The target is a DksA C4-type domain-containing protein from Streptomyces: MLAVSERVTGLNGAPDQTIWHKPVGRIVDEWQNIACSAEEGILSPRAKEDVPIRLDRENEAWCPDCLNLHRQQRRATTQEPPR

The starting binder is an antibody Fv, made of VH and VL: VH: QVQLVQSGAEVKKPGSSVKVSCKASGGIIRNYVISWVRQAPGQGLEWMGWIYALLDAENYAQKFQGRVIITADESSNTAYMELNSLKSEDTAVYYCAKDNNIRRIYEYYTPPPPEEIWGQGTMVTVSS VL: DIVLTQTPLSLPVSLGDQASISCRSSQSLLKYIGRNNLHWYLQKPGQSPKLLIYKISNRASGVPDRFSGSGSGTDFTLKISRVEAEDLGVYFCSQKGMIDTRTFGAGTKLELK

A model of the two together, with the target as the first chain:
């Protein structure tokens, strides 16, 4: 899934965490809106990446709300009601 | 300095509708998430919904879905909340609020504190 | 739906006292490491609510350092180290869910004995 990263600083010497979010729309004024919140976004994001749903590296996680919204969108597509 | 100024108090009959305005100054309402929250006399706060005109997006609390319509008029720099089919339990002060805009960043900078601005409130009284 | 339960509902104090207000969530608010969208508001008499603490423990702009927030998961606390007259009013906890849905606790009235 195409994703944008948030960096969460580790506490008490723990390593920093990368949190992946589902982006919404394009970057405007260095601001990237994310699917889980209209009020919060990522300022000056790094380049978007195609991130696997199953993460196999340490210190990475999906935002569970963004992941849930992605899964809901996929379920709606595969169960598309009659048009 | 963003300010939100709401329309004046209203007295309504059950079954009618009310439309409360929220005019922004010192900023452009299209660029903000505008939330609506109400407070019945002597009671707590109850979120109703928000609008974000820049993204053509809105979200409503389940309790108000189907009775509330939140809109924005960019030409007048004003947001509106309309509540239909009024009941006596809808008697409350209605607030608009500009989002808290908590920035998340990737790099080494501490984000600035959020700025959350509330309108002065609009008393809506629903009585026979 | 997430329910926020505040205790106490009324907290009588003398000026200079320490005050402590609890907020308990019906479900964990932890999204991922370091992220709980729990906030505190102060509403003074005749005024709109004002953001006091955001994301558990961060003071909003202009909020004195005598205010502190703590907690995680389901249990959260707001503390005032030395109550001043300007601190009197009703304190609400609030949570922000997916797509910025919001709920509020019932409030705790901080008042003089």
């Amino acid at each position: 899934m195409l994703a944008v990263s948030e960096r969460v600083t580790g506490l008490n010497g723990a390593p920093d965490q990368t949190i992946w979010h589902k982006p919404v729309g394009r970057i405007v004024d260095e601001w990237q809106n994310i699917a889980c919140s209209a009020e919060e976004g990522i300022l000056s994001p790094r380049a978007k990446e195609d991130v696997p749903i199953r993460l196999d590296r340490e210190n990475e996680a999906w935002c569970p709300d963004c992941l849930n919204l992605h899964r809901q969108q996929r379920r709606a597509t595969t169960q598309e009601p009659p048009r | 300095q963003v300010q939100l100024v709401q329309s004046g108090a209203e007295v309504k009959k059950p079954g009618s509708s009310v439309k409360v305005s929220c005019k922004a100054s010192g900023g452009i309402i299209r660029n903000y998430v505008i939330s609506w929250v109400r407070q019945a006399p002597g009671q707590g706060l109850e979120w109703m919904g928000w609008i974000y005109a820049l993204l053509d997006a809105e979200n409503y609390a389940q309790k108000f879905q189907g009775r509330v319509i939140i809109t924005a008029d960019e030409s007048s720099n004003t947001a509106y909340m309309e509540l239909n089919s009024l009941k006596s339990e809808d008697t409350a002060v209605y607030y608009c609020a500009k989002d808290n805009n908590i920035r998340r960043i990737y790099e080494y900078y501490t984000p600035p504190p959020p700025e959350e601005i509330w309108g002065q409130g609009t008393m809506v009284t629903v009585s026979s | 739906d997430i329910v926020l339960t505040q205790t106490p509902l009324s907290l009588p104090v003398s000026l200079g006292d320490q005050a402590s207000i609890s907020c308990r969530s019906s479900q964990s608010l932890l999204k991922y490491i370091g992220r709980n969208n729990l906030h505190w508001y102060l509403q003074k008499p005749g005024q709109s609510p004002k953001l006091l603490i955001y994301k558990i423990s961060n003071r909003a702009s202009g909020v004195p350092d005598r205010f502190s927030g703590s907690g995680s998961g389901t249990d959260f606390t707001l503390k005032i180290s030395r109550v001043e007259a300007e601190d009197l009013g009703v304190y609400f906890c609030s949570q922000k869910g997916m797509i910025d849905t919001r709920t509020f606790g019932a409030g705790t009235k901080l008042e003089l004995k």

The site centers on the target's Cys36–Glu40 loop, flanked by strand residues such as Glu6 and His21 and by helical Asp65 and Leu69. Numbering is sequential along each chain, with no antibody scheme. Every structure and binding outcome here comes from computation, and none from measurement.

Each mutant is built on, and compared with, the best design so far, called the reference. Swaps carry forward only when a mutant replaces it.

## Mutant 1

Problem: In VL p.Tyr32Trp + p.Ile99Leu, the original tyrosine hydrogen-bonds to target Glu6 and rests against Ile19, His21 and Cys63. The isoleucine pairs backbones with target Cys36 and touches Leu69. Help, hindrance or neither for predicted binding?

Solution: A large hindrance, leaving no reliable pose. Bulkier tryptophan lacks the hydroxyl and may fit poorly, but this mutant cannot separate the swaps.

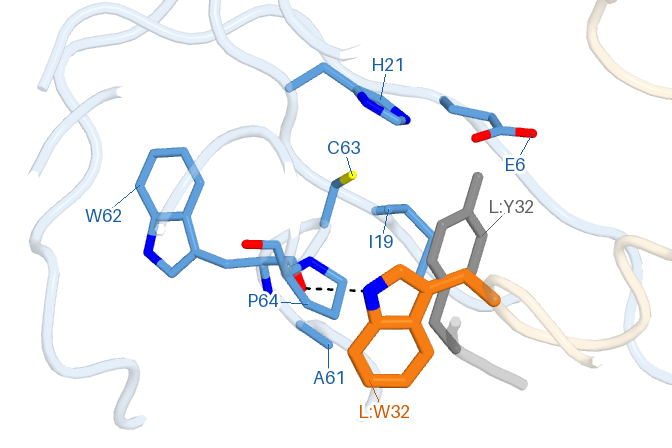
VL p.Tyr32Trp near target Glu6, Ile19, His21 and Cys63, with the old side chain gray, the new one orange and target residues blue. Dashes in these pictures mark polar contacts in a single prediction; some don't hold up in repeat predictions, and the text doesn't count them.

## Mutant 2

Problem: Take VH p.Asn101Asp + VL p.Lys96Glu. The asparagine grazes target Trp31 and Glu39, and the lysine forms a salt bridge with Glu39. True or false: predicted binding weakens.

Solution: True, and sharply; the complex cannot be placed with confidence. Both swaps add negative charge beside an acidic loop, so repulsion is plausible.

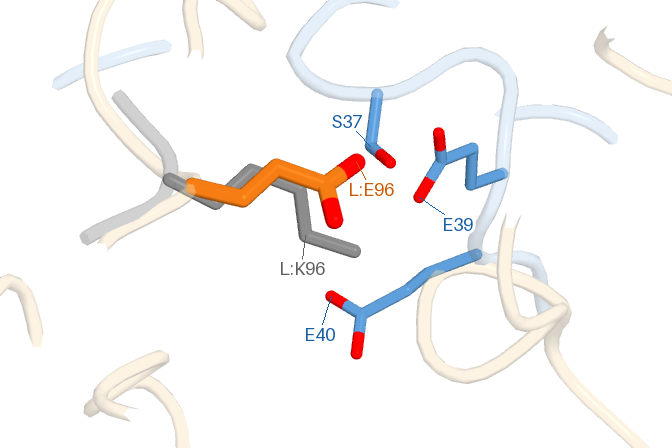
VL p.Lys96Glu, laid onto the earlier pose, near target Ser37, Glu39 and Glu40.

## Mutant 3

Problem: In VH p.Asp99Leu + p.Tyr108Arg, the outgoing aspartate lies against target Glu39 and the tyrosine brushes Arg7. Is the pair predicted to harm binding?

Solution: No, it is advantageous and becomes the reference. The new residues only skim the same partners, which explains little. Removing an acid beside Glu39 may ease repulsion, though neither swap is tested alone.

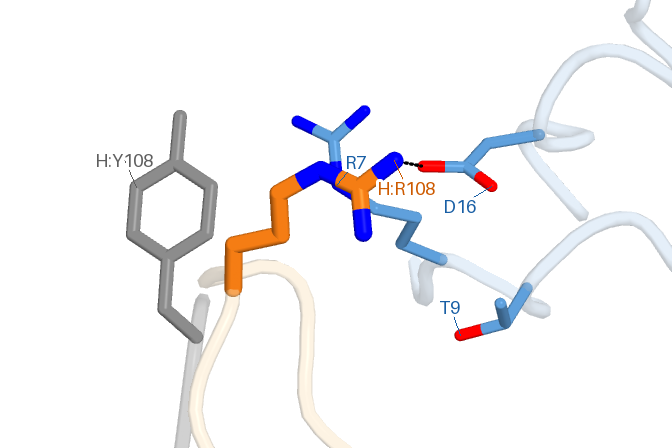
VH p.Tyr108Arg near target Arg7, Thr9 and Asp16.

## Mutant 4

Problem: VL p.Ile99Leu now comes alone, at the CDR-L3 position touching target Cys36 and Leu69. Should predicted affinity rise or fall?

Solution: It rises, and this mutant becomes the reference. Leucine keeps the same contacts, while VH Tyr52 eases off target Ala38, so the contacts leave the gain unexplained. The result does point to Trp32 as the likelier problem in mutant 1.

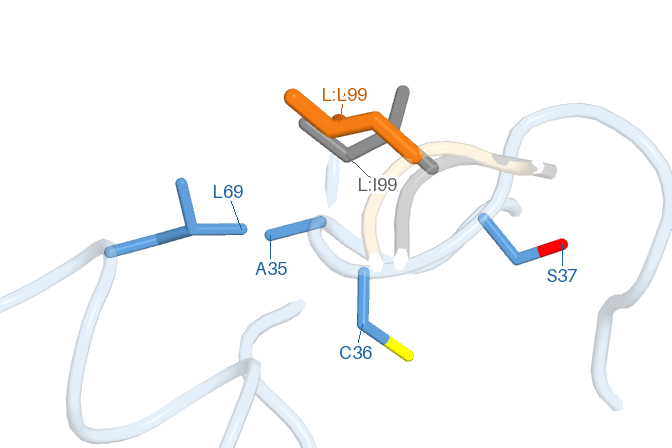
VL p.Ile99Leu near target Cys36, Ser37 and Leu69.

## Mutant 5

Problem: Consider VL p.Tyr32Phe + p.Arg102His. The tyrosine bonds to target Glu6 and now also touches Val8; the arginine pairs with Glu39. What is your verdict on predicted binding?

Solution: A severe hindrance, with no dependable pose. Phenylalanine lacks the hydroxyl and histidine is mostly uncharged, so either could cost a link to a target glutamate.

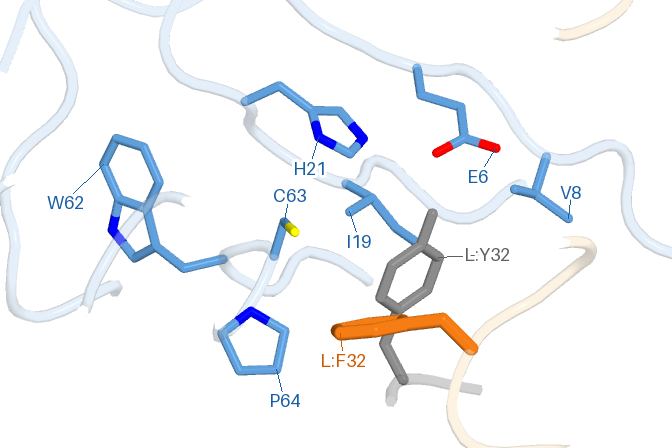
VL p.Tyr32Phe near target Glu6, Val8, Ile19 and His21.

## Mutant 6

Problem: VH p.Tyr106Phe alters a CDR-H3 ring lying against target Ser5, Arg7 and Arg46. True or false: the modelled binding is looser.

Solution: False; it is roughly equal, and the reference stays. Phenylalanine covers the same residues plus Glu6, suggesting that this hydroxyl is dispensable.

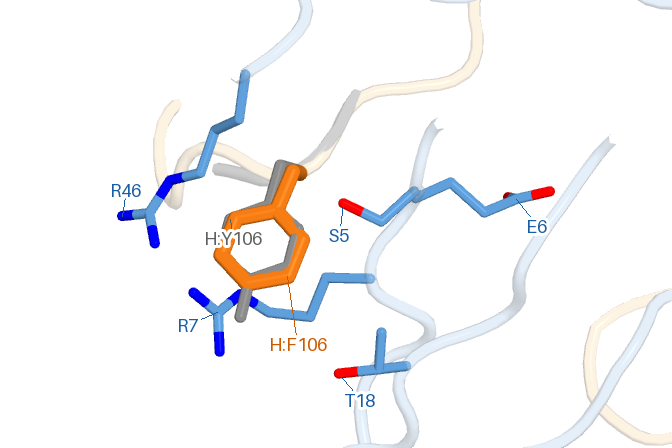
VH p.Tyr106Phe near target Ser5, Glu6, Arg7 and Arg46.

## Mutant 7

Problem: Next is VL p.Asp100Glu + p.Arg102Ser. The aspartate hydrogen-bonds to target Ser37 and the backbone of Ala38 and Glu39, while the arginine pairs with Glu39. Is the change deleterious to predicted binding?

Solution: Yes, strongly, and the pose becomes uncertain. Glutamate may be too long for those bonds, and serine cannot form the salt bridge.

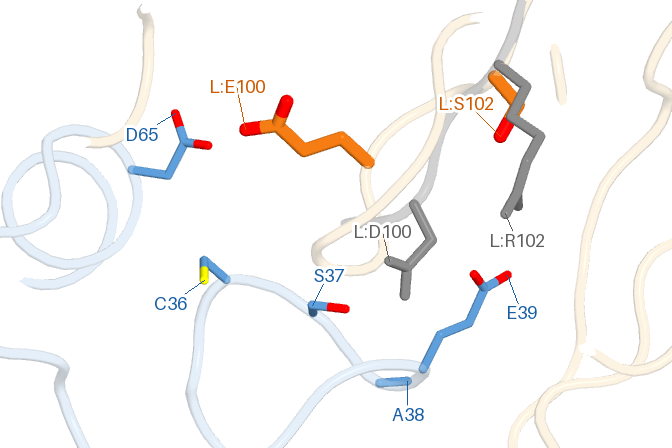
VL p.Asp100Glu + p.Arg102Ser, laid onto the earlier pose, near target Ser37, Ala38 and Glu39.

## Mutant 8

Problem: VL p.Leu99His replaces the leucine that pairs backbones with target Cys36 and leans on Leu69. Would you expect affinity to be gained or lost?

Solution: A loss is predicted. Histidine keeps those contacts and presses on Cys36, but VH Arg104 leaves target Ile34 and VL Tyr32 leaves Val8. A polar ring may suit the surface beside Leu69 less well.

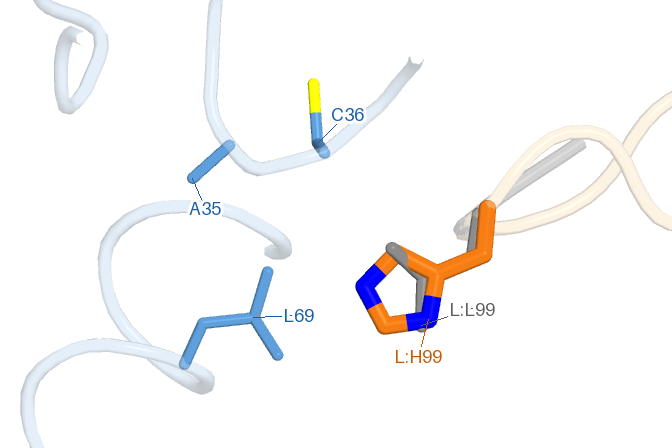
VL p.Leu99His near target Ala35, Cys36 and Leu69.

## Mutant 9

Problem: VL p.Asp100Asn neutralizes the aspartate that bonds to target Ser37–Glu39 and sits close to acidic Glu39 and Glu40. Does that help predicted binding, hinder it or neither?

Solution: It hinders it greatly, and no convincing pose emerges. Despite the nearby acids, the carboxylate appears important, perhaps because it accepts hydrogen bonds from the loop's backbone better than an amide does.

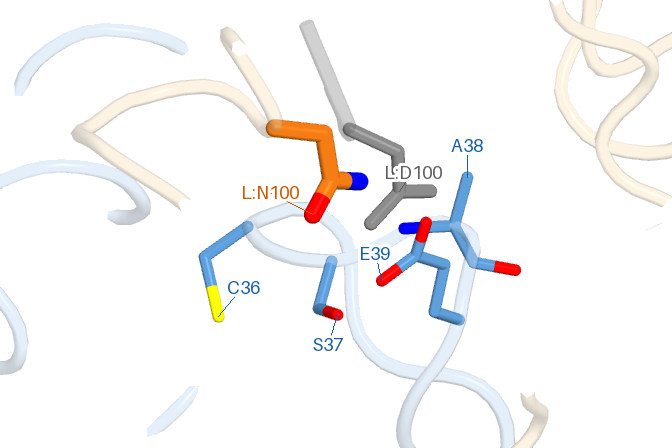
VL p.Asp100Asn near target Ser37, Ala38 and Glu39.

## Mutant 10

Problem: VL p.Leu99Ile + p.Arg102Ile restores isoleucine beside target Cys36 and Leu69 and replaces the arginine paired with Glu39. True or false: the mutant is predicted to bind less tightly.

Solution: True, by a wide margin. Ile99 keeps the leucine's contacts, but Ile102 finds no stable partner, and CDR-H3 loses contacts with target Arg7, Ile34 and Glu40. The missing salt bridge probably compounds the cost of undoing mutant 4.

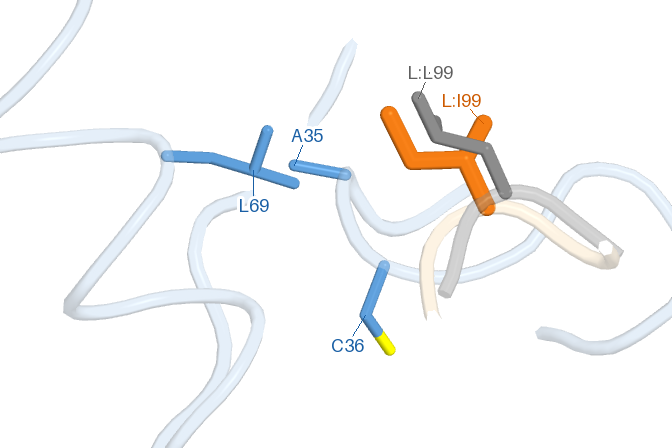
VL p.Leu99Ile near target Ala35, Cys36 and Leu69.

## Mutant 11

Problem: In VH p.Tyr52Ser + p.Asn100Ser, the tyrosine only skims target Asn33 and Ala38, and the asparagine Glu39 and Glu40. Does predicted binding suffer?

Solution: No, the pair is neutral and is not kept. Ser52 makes no lasting contact, Ser100 settles against Glu39, and VH Leu55 reaches Ala38. Both positions seem peripheral.

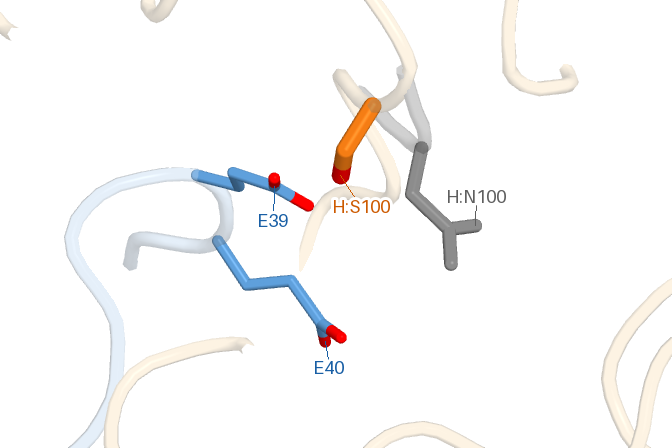
VH p.Asn100Ser near target Glu39 and Glu40.

## Mutant 12

Problem: VH p.Arg104Tyr replaces an arginine that forms salt bridges with target Glu6 and Glu40, touches His21, Ile34 and Ile42, and pairs backbones with Gly41 and Leu43. Is affinity likely to rise or fall?

Solution: Neither; predicted affinity holds, and the reference stands. The salt bridges vanish, but tyrosine keeps the backbone bonds and lies against Glu6, Glu40, Gly41 and Ile42. Backbone pairing and bulk may matter more here than charge.

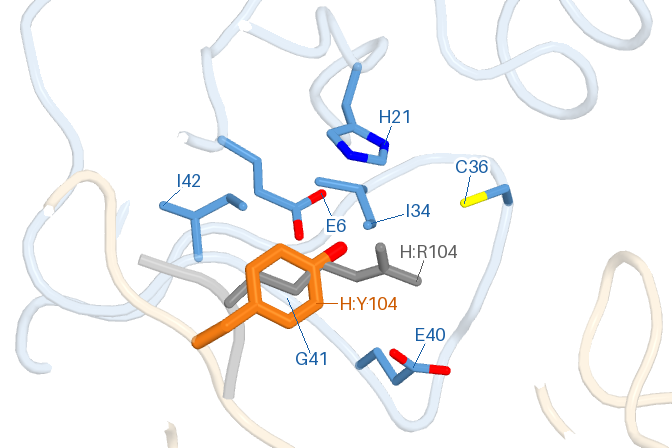
VH p.Arg104Tyr near target Glu6, Glu40, Gly41 and Ile42.

## Mutant 13

Problem: Take VH p.Val33Ile + VL p.Tyr32Arg. The valine touches target Ala38 and Glu39, and the tyrosine nestles among Glu6, Val8, Ile19, His21 and Cys63. Help, hindrance or neither in the model?

Solution: A large hindrance. VH Ile33 keeps the valine's contacts, but Arg32 holds on to nothing, and VL Arg35 loses its salt bridge to target Glu40. The lost ring is the likelier cause, as a flexible, charged chain may fit this partly nonpolar patch poorly.

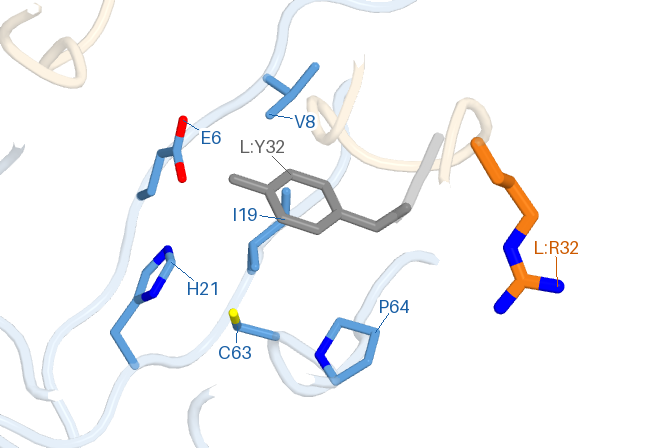
VL p.Tyr32Arg near target Glu6, Ile19, His21 and Cys63.

## Mutant 14

Problem: VH p.Ile102Val shortens a side chain resting on target Glu40. True or false: computed binding declines.

Solution: False; it is about the same, so isoleucine stays. Valine only brushes Glu39 and Glu40, suggesting that the original packing adds little.

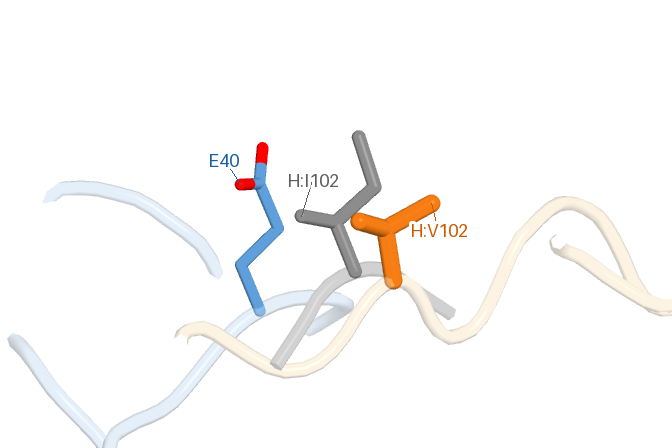
VH p.Ile102Val near target Glu40.

## Mutant 15

Problem: VH p.Glu107Asp shortens a glutamate that paired with target Arg46 at the start but only grazes Arg7 in the reference. Is this predicted to be deleterious?

Solution: No, it is neutral and is set aside. Aspartate has no consistent target contact, but there was probably little to lose.

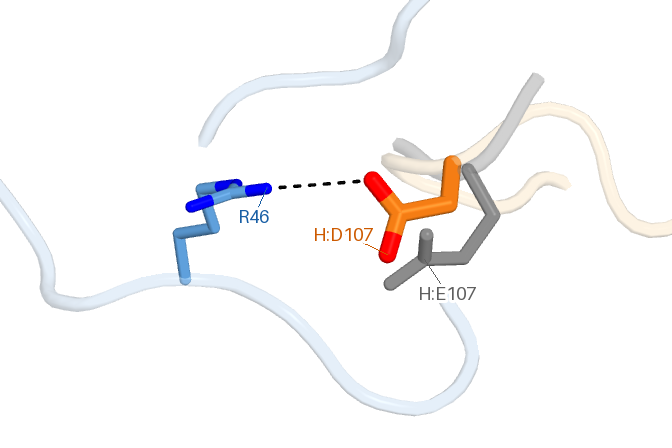
VH p.Glu107Asp near target Arg46.

## Mutant 16

Problem: In VL p.Asn37His + p.Leu99Tyr, the asparagine just reaches target Glu40, and the leucine meets Cys36 and Leu69. Do you expect a gain or a loss of affinity?

Solution: The prediction is a loss. His37 gains a hydrogen bond to Glu40, while Tyr99 keeps the backbone bond but trades Leu69 for Ser37. As with His99, a ring may fit poorly, although this swap is not isolated.

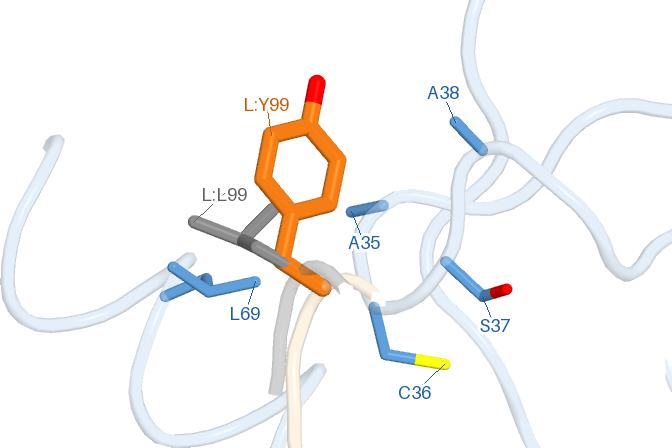
VL p.Leu99Tyr near target Cys36, Ser37 and Leu69.

## Mutant 17

Problem: VH p.Val33Thr + VL p.Asp100Ser changes the valine on target Ala38 and Glu39 and the aspartate bonded to Ser37–Glu39. What is your verdict on modelled binding?

Solution: A major hindrance, even though serine keeps the hydrogen bonds and threonine adds one to the Ala38 backbone. The contacts explain little. Mutant 9 suggests that the missing carboxylate matters, but threonine may share responsibility.

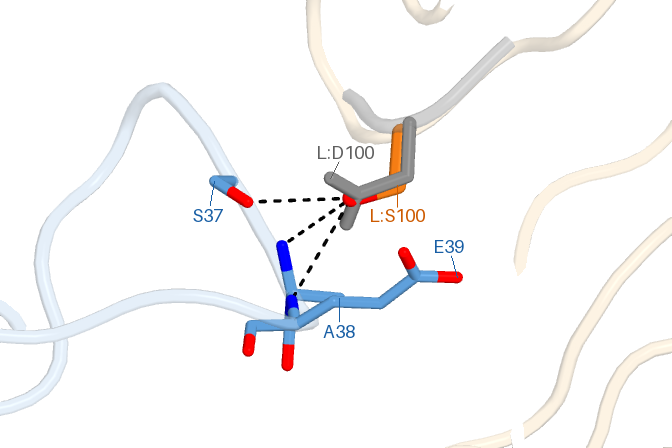
VL p.Asp100Ser near target Ser37, Ala38 and Glu39.

## Mutant 18

Problem: VH p.Ile102Met puts a longer, flexible chain where isoleucine touches target Glu40. True or false: predicted binding weakens.

Solution: False; it is roughly unchanged, and the reference remains. Methionine lightly touches Trp31 and Glu39–Gly41. As with valine, the position appears tolerant of different nonpolar shapes.

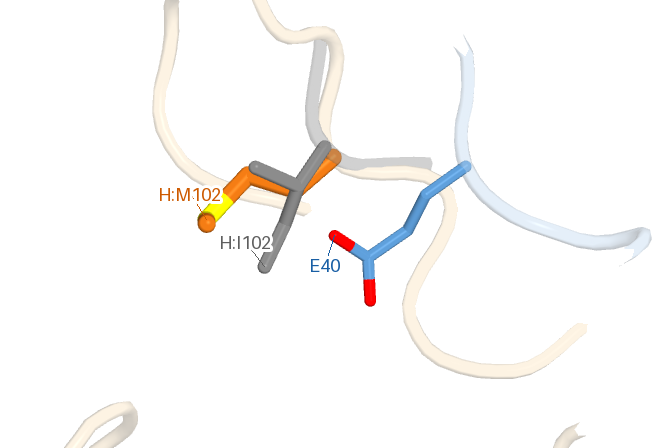
VH p.Ile102Met near target Glu40.

## What the predictions favor

The overall best is mutant 4: VH: QVQLVQSGAEVKKPGSSVKVSCKASGGIIRNYVISWVRQAPGQGLEWMGWIYALLDAENYAQKFQGRVIITADESSNTAYMELNSLKSEDTAVYYCAKLNNIRRIYERYTPPPPEEIWGQGTMVTVSS VL: DIVLTQTPLSLPVSLGDQASISCRSSQSLLKYIGRNNLHWYLQKPGQSPKLLIYKISNRASGVPDRFSGSGSGTDFTLKISRVEAEDLGVYFCSQKGMLDTRTFGAGTKLELK

It carries VH p.Asp99Leu + p.Tyr108Arg and VL p.Ile99Leu, and is predicted to bind far better than the start. In its confidently modelled interface, VH Arg108 forms a salt bridge with target Asp16, a possible contributor to the gain.

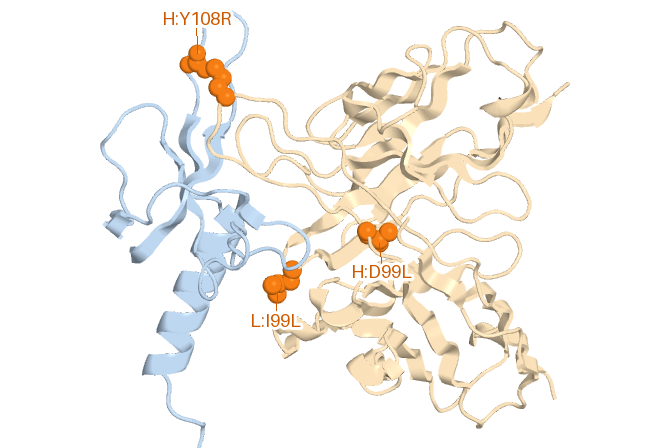
The final complex, with the target pale blue, the binder pale orange and side chains that differ from the start as orange spheres.

The predictions favor a binder whose VL grips the target's acidic loop. They favor aspartate at VL 100 for the bonds to Ser37–Glu39, and leucine at VL 99 beside Cys36 and Leu69. They also support keeping VL Lys96 and Arg102 opposite Glu39, and VL Tyr32 by Glu6 and His21, although these were changed only alongside other swaps.

VH appears more forgiving. Position 104 accepts arginine or tyrosine with its backbone pairing intact, 106 accepts tyrosine or phenylalanine, and 102 takes several nonpolar residues. The changes to avoid, by these predictions, are neutralizing VL Asp100, putting a polar ring at VL 99, replacing VL Tyr32, and adding acids or removing VL's positive charges opposite target Glu39.